Tuning a minibinder against an EscE/YscE/SsaE family co-chaperone

The starting design is a helical minibinder of 92 residues, set against an EscE/YscE/SsaE family type III secretion needle protein co-chaperone from Hyphomicrobium sp. All structures and binding effects here are predicted by computer, not measured.

Target: MMTTKPEEIDFLEIQSTLRADASGSARAALEQRLEEAGRLLKRKLDAGVAPAEFTALNAMRGATEAAKEIVVTAWKRMHSTAS

Starting binder: PRSIAERLRRVIDEREARLDPEDVRFLRRSADRLERLEEPPEGESDLAALERMARFVEELRRHPRYEPINQGIVQLILEWFSSGRAKRVLAR

Co-folded model of the target and the binder:
């Protein structure tokens, strides 16, 4: 009997990239891109923005931090042998 | 397959018989949300689209059931920061 679990549905290039990334170099490159995105947002926020703009930009800055956590967690899960 | 939403829908269609109906509904709703992030509604401001994306990330982070979609959100975030929309927002 064959079953497909929801977490095993692959439809994205990033999923294939992380699964194939034994060394962690692709994971690190993705983290660097997200870190740079966060720095761009912080620079914009520090320069001063309207209140509505602040809310949206600050929410996305938090999202880039969450995205880094998602990348690292996914990579660790895909390459973990903690069975 | 050219869009993330289209790719997800094709996988759902192929595997529907082997998936829990509740998971099928969740994945289809997620595809609709991804589509709207990829092609924002006409008239939506760049800031509104940005806030919608951030809220989707926060919702996904809180719920393990959303884990198959988490990586898709990271891809969309990276694509947004490479887009002309990001340049308009960040350059001002």
């Amino acid at each position: 009997m064959m079953t497909t679990k929801p977490e095993e549905i692959d439809f994205l290039e990033i999923q294939s990239t992380l699964r194939a990334d034994a060394s962690g170099s692709a994971r690190a490159a993705l983290e660097q891109r997200l870190e740079e995105a966060g720095r761009l947002l912080k620079r914009k926020l520090d320069a001063g923005v309207a209140p509505a703009e602040f809310t949206a930009l600050n929410a996305m800055r938090g999202a880039t931090e969450a995205a880094k956590e998602i990348v690292v967690t996914a990579w660790k899960r895909m390459h973990s042998t903690a069975s | 397959p050219r869009s993330i939403a289209e790719r997800l829908r094709r996988v759902i269609d192929e595997r529907e018989a082997r998936l829990d109906p509740e998971d099928v509904r969740f994945l289809r709703r997620s595809a609709d949300r991804l589509e709207r992030l990829e092609e924002p509604p006409e008239g939506e401001s760049d800031l509104a689209a940005l806030e919608r994306m951030a809220r989707f990330v926060e919702e996904l982070r809180r719920h393990p059931r959303y884990e198959p979609i988490n990586q898709g959100i990271v891809q969309l975030i990276l694509e947004w920061f490479s887009s002309g929309r990001a340049k308009r927002v960040l350059a001002r």

The binder's third and fourth helices lie along the target's helices. Binder L50, M53 and A54 gather around target M60, binder V74 meets target I14, A67, I70 and V71, and binder F81 reaches target A37, L41, M60 and T64. The binder's first helix rests against the target's loop at I9, F11 and L12. Each variant is compared with the incumbent, the best design so far.

The mutation E58->Q gives a predicted gain. The glutamate has no lasting contact with the target, while the glutamine grazes target G62, A63 and A66. Removing a charge beside this uncharged patch may help, though such light contacts explain little. This variant becomes the incumbent.

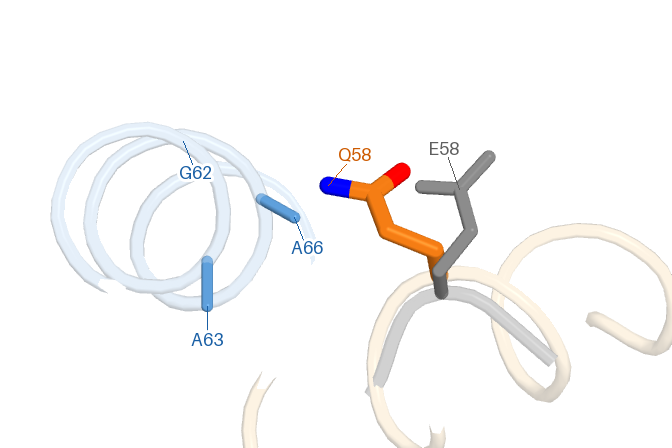
E58->Q beside target G62, A63 and A66, with the old side chain gray, the new one orange and target residues blue. Dashes in these pictures mark polar contacts in a single prediction; the text goes by what most predictions agree on, which may be fewer bonds.

With R65->Q and L90->E, predicted affinity falls. Binder Q65 gains a backbone hydrogen bond to target E7. At position 90, glutamate keeps the leucine's contact with target L40 and trades the one with K44 for a salt bridge to R43. Exposed salt bridges compete with water and may not repay lost nonpolar contact, but either mutation could be responsible.

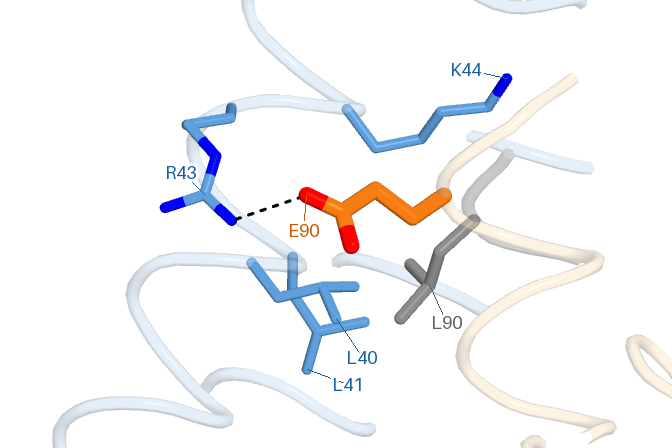
L90->E with target L40, L41, R43 and K44.

Together, Q58->I, V74->Y and V89->W score below the incumbent. Position 58 loses its light contacts, and binder W89 settles against target L57. The tyrosine at 74 reaches target L30 but gives up I70, so its ring may be a poor match for the space valine fills.

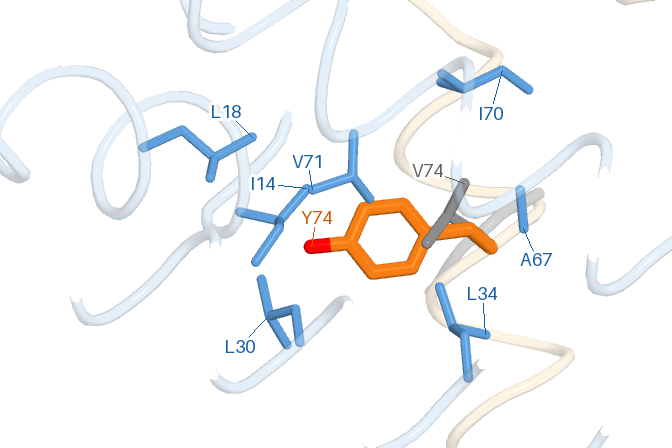
V74->Y among target I14, L30, A67, I70 and V71.

On its own, F81->M is predicted to be harmful. Methionine retains target A37 and L41 but loses M60 and T64. The broad, rigid phenyl ring apparently spans the gap between two target helices in a way that a slim, flexible chain cannot.

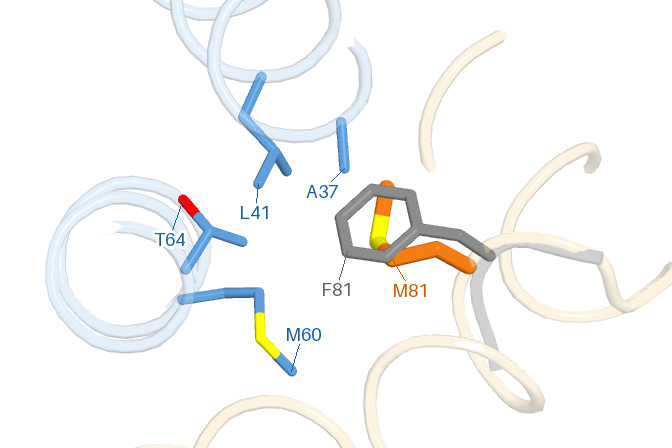
F81->M with target A37, L41, M60 and T64.

The combination of R65->I, N70->Q and L90->S is expected to reduce affinity. Position 65 loses a faint contact with target P6, while binder Q70 lies against target I70 as the asparagine did. Serine at 90 hydrogen bonds to target E53 but leaves L40 and K44, another possibly costly exchange of nonpolar contact for polar.

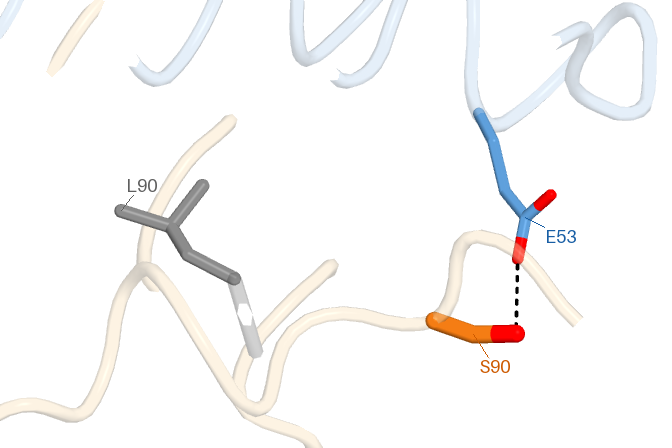
L90->S near target E53, with the old binder laid onto the new pose.

A variant with R65->Q, V74->I and F81->L brings a predicted loss. Positions 65 and 74 keep the same target partners. Leucine at 81 holds only target A37, losing L41, M60 and T64, which makes the missing ring the likeliest cause.

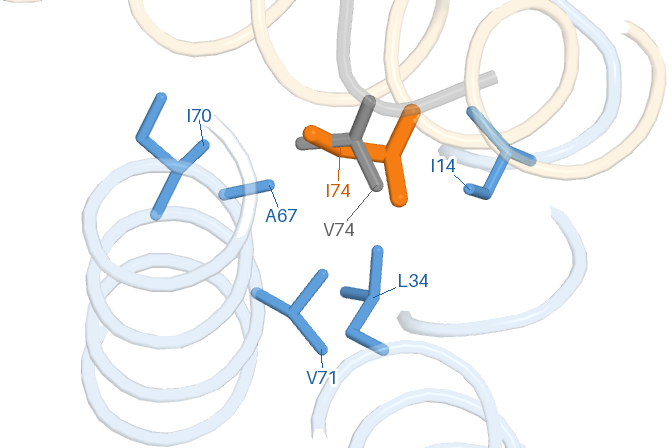
V74->I among target I14, L34, A67, I70 and V71.

Predicted affinity rises sharply with E67->L, I77->L and A91->E. Position 67 gives up a salt bridge to target R77 and a hydrogen bond to the backbone of target A74, and the leucine instead rests against target E7 and A74. Binder L77 makes firm contact with target M60, which isoleucine only brushed, while position 91 loses a slight contact with target K44. Elsewhere, binder L27 and L34 engage target P6 and F11. Better nonpolar fit is a plausible reason, though no single mutation can take the credit. All three pass into the new incumbent.

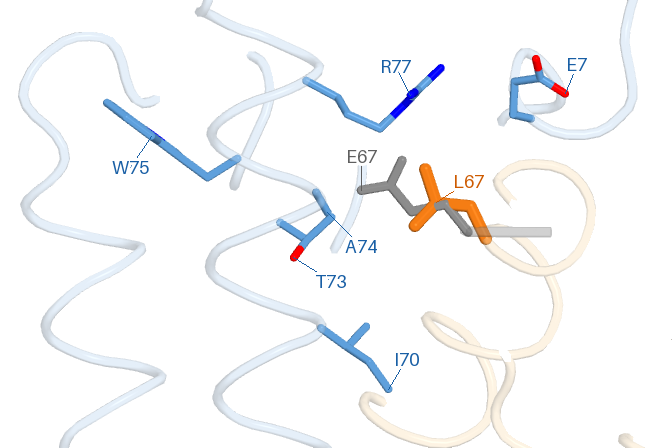
E67->L with target E7, A74 and R77.

Combining L47->I, P64->K and F81->L produces a large predicted loss. Binder I47 adds target A56 and L57 to its contact with E53. However, lysine at 64 abandons the proline's contact with target E7 and sits near the like-charged target R77, and leucine at 81 again keeps only target A37. Either change could outweigh the added contacts.

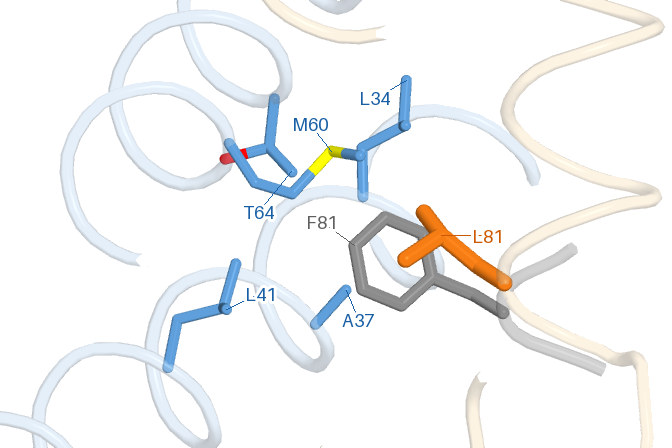
F81->L with target A37, L41, M60 and T64.

The pair P64->R and L90->I scores far below the incumbent. Arginine, like lysine, leaves target E7 and skims R77, so charge repulsion or the loss of proline's backbone rigidity may matter. Isoleucine at 90 keeps target L41 but loses L40.

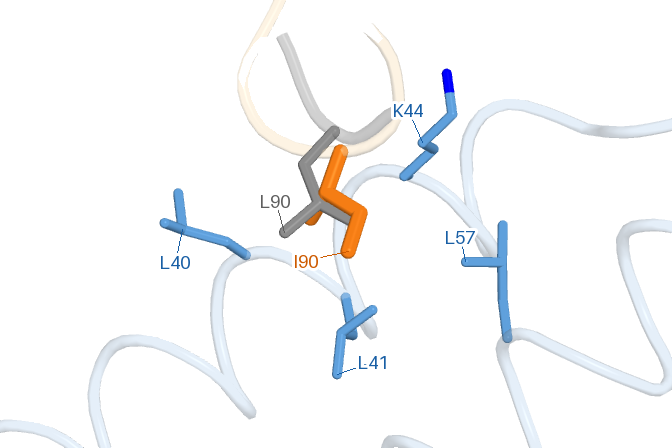
L90->I with target L40, L41, K44 and L57.

Introducing L50->M, Q75->E and L77->G is expected to reduce affinity greatly. Methionine at 50 exchanges target A56 for L41. Binder Q75 was hydrogen bonded to the backbone of target E13 and I14, and glutamate, which lacks the amide donor, loses those bonds. Glycine at 77 removes a contact with target M60 and may loosen the binder's helix.

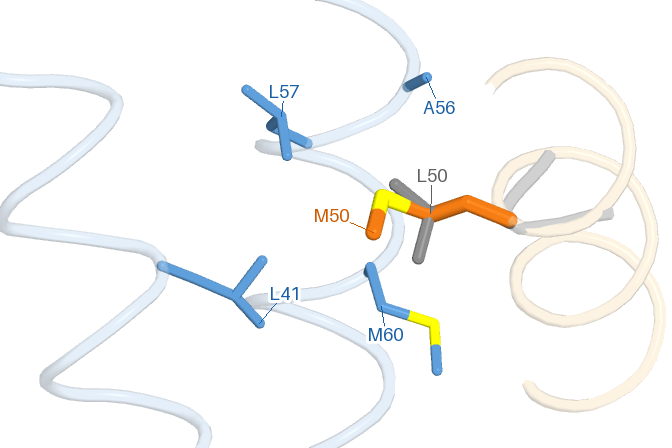
L50->M with target L41, A56, L57 and M60.

With D23->E and A54->V, predicted affinity drops steeply. The longer acid at 23 loses target P6, and binder R18 and L19 lose their hold on target T4. Valine at 54 adds target M60 to the alanine's contact with A59, but its branched side chain might crowd the closely opposed helices.

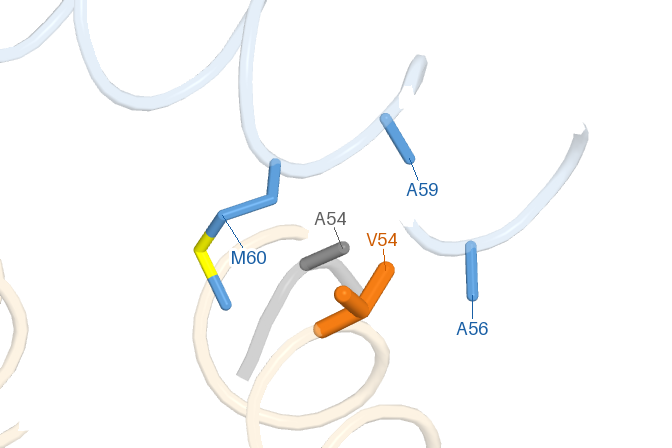
A54->V with target A56, A59 and M60.

The mutations M53->L and F81->M are predicted to be harmful together. Position 53 stays against target M60, whereas methionine at 81 again loses target M60 and T64. This matches the earlier result for F81->M alone and says little about leucine at 53.

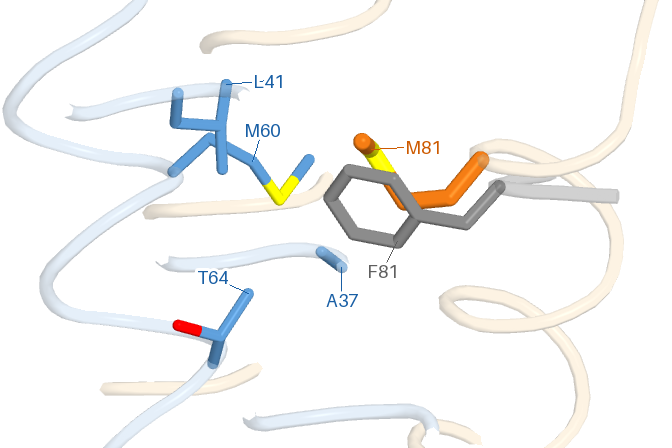
F81->M with target A37, L41, M60 and T64.

The single mutation L50->F yields a predicted loss. The ring keeps target L57 and M60 and, like methionine, swaps A56 for L41. Both residues are hydrophobic, so the difference probably lies in how their shapes suit the site.

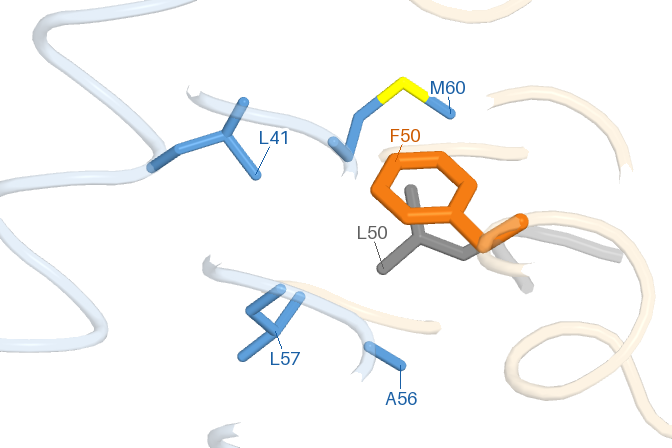
L50->F with target L41, A56, L57 and M60.

A variant carrying R15->S, D23->F and Q75->F scores far below the incumbent. Binder S15 comes lightly against target I9, and binder F23 adds target F11 to its contact with P6. Phenylalanine at 75 still meets target I14 but loses L12 and cannot hydrogen bond to the backbone. Both replacements of Q75 remove those bonds and accompany large predicted losses, although neither is tested alone.

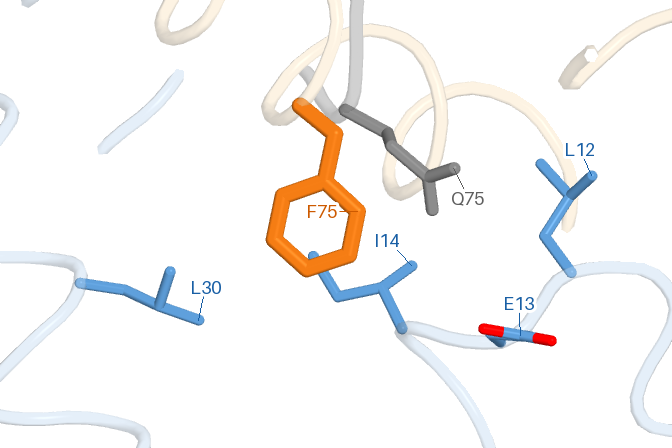
Q75->F with target L12, E13, I14 and L30.

Predicted affinity falls with L50->A. Alanine reaches target M60 but neither A56 nor L57. Since both a smaller and a larger residue do worse as single mutations, leucine appears well sized for this site.

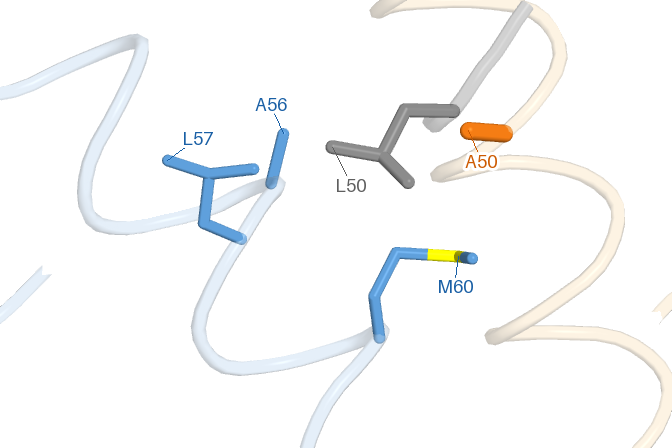
L50->A with target A56, L57 and M60.

The set L8->M, L77->I and F81->L is expected to reduce affinity. Binder M8 adds target L12 to its contact with F11. Isoleucine at 77 loses target M60, and leucine at 81 once more holds only target A37. Withdrawing both side chains from target M60 may be the main cost.

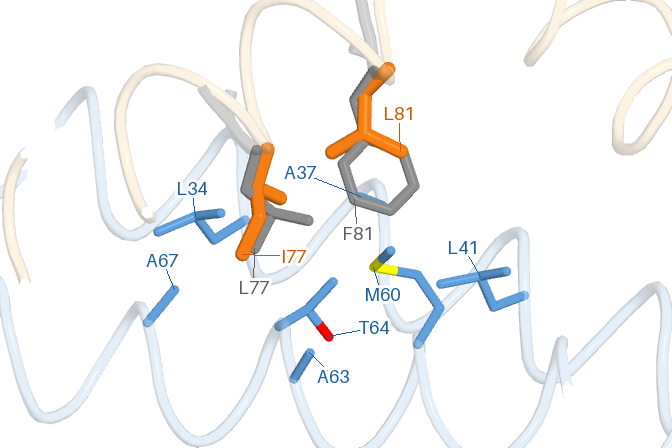
F81->L and L77->I with target L34, A37, L41, M60, A63, T64 and A67.

Together, F56->G and R61->K bring a predicted gain. Neither position holds a stable contact with the target before or after. Elsewhere, binder L27 meets target I9 and binder L67 meets target R77, while other contacts disappear, so the contacts offer no clear explanation. The variant takes over as incumbent.

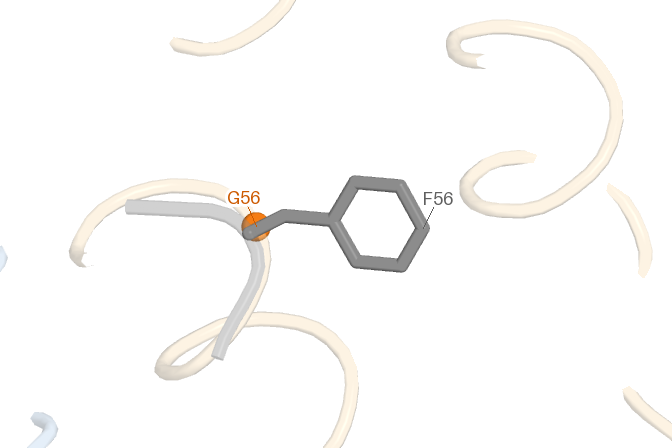
F56->G, with no target residue close enough to be drawn.

The mutation L27->F is predicted to be very harmful. The ring leaves the leucine's partner, target I9, for P6 and F11, while binder V11, L19 and F26 lose target I9, T4 and P6, respectively. The added bulk seems to disturb how the target's N-terminal stretch lies on the binder.

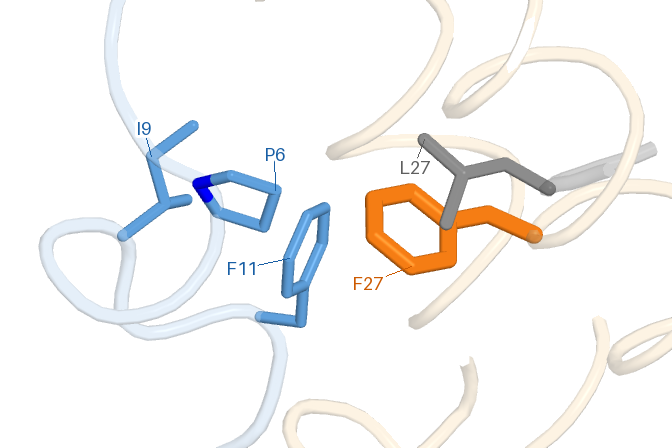
L27->F with target P6, I9 and F11.

The best design overall carries F56->G, E58->Q, R61->K, E67->L, I77->L and A91->E. It scores far above the starting design, and its interface is modelled with confidence.

Final binder: PRSIAERLRRVIDEREARLDPEDVRFLRRSADRLERLEEPPEGESDLAALERMARGVQELKRHPRYLPINQGIVQLLLEWFSSGRAKRVLER

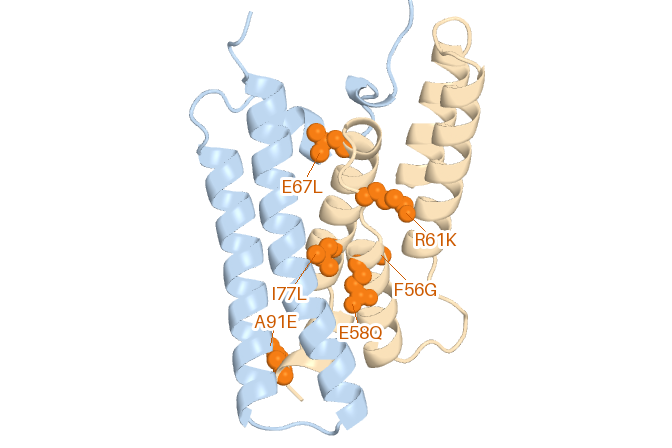
The final complex, with the target pale blue, the binder pale orange and side chains that differ from the start as orange spheres.

For this target, the predictions favor a closely fitted hydrophobic core around target M60. The best-supported choices are phenylalanine at binder position 81, spanning target A37, L41, M60 and T64, and leucine at 50, against target A56, L57 and M60. At the target's N-terminal stretch, they prefer leucine at binder 27 to a bulkier ring. Neutral glutamine is also favored over glutamate at binder 58.

With less certainty, because these positions change only in combinations, the predictions favor leucine at binder 67, 77 and 90, small nonpolar residues at 54 and 74, proline at 64, and glutamine at 75 to hydrogen bond with the target's backbone. They argue against shrinking the ring at 81, resizing the leucine at 50, placing a positive charge at 64, or giving up nonpolar contact at 90 for a polar interaction.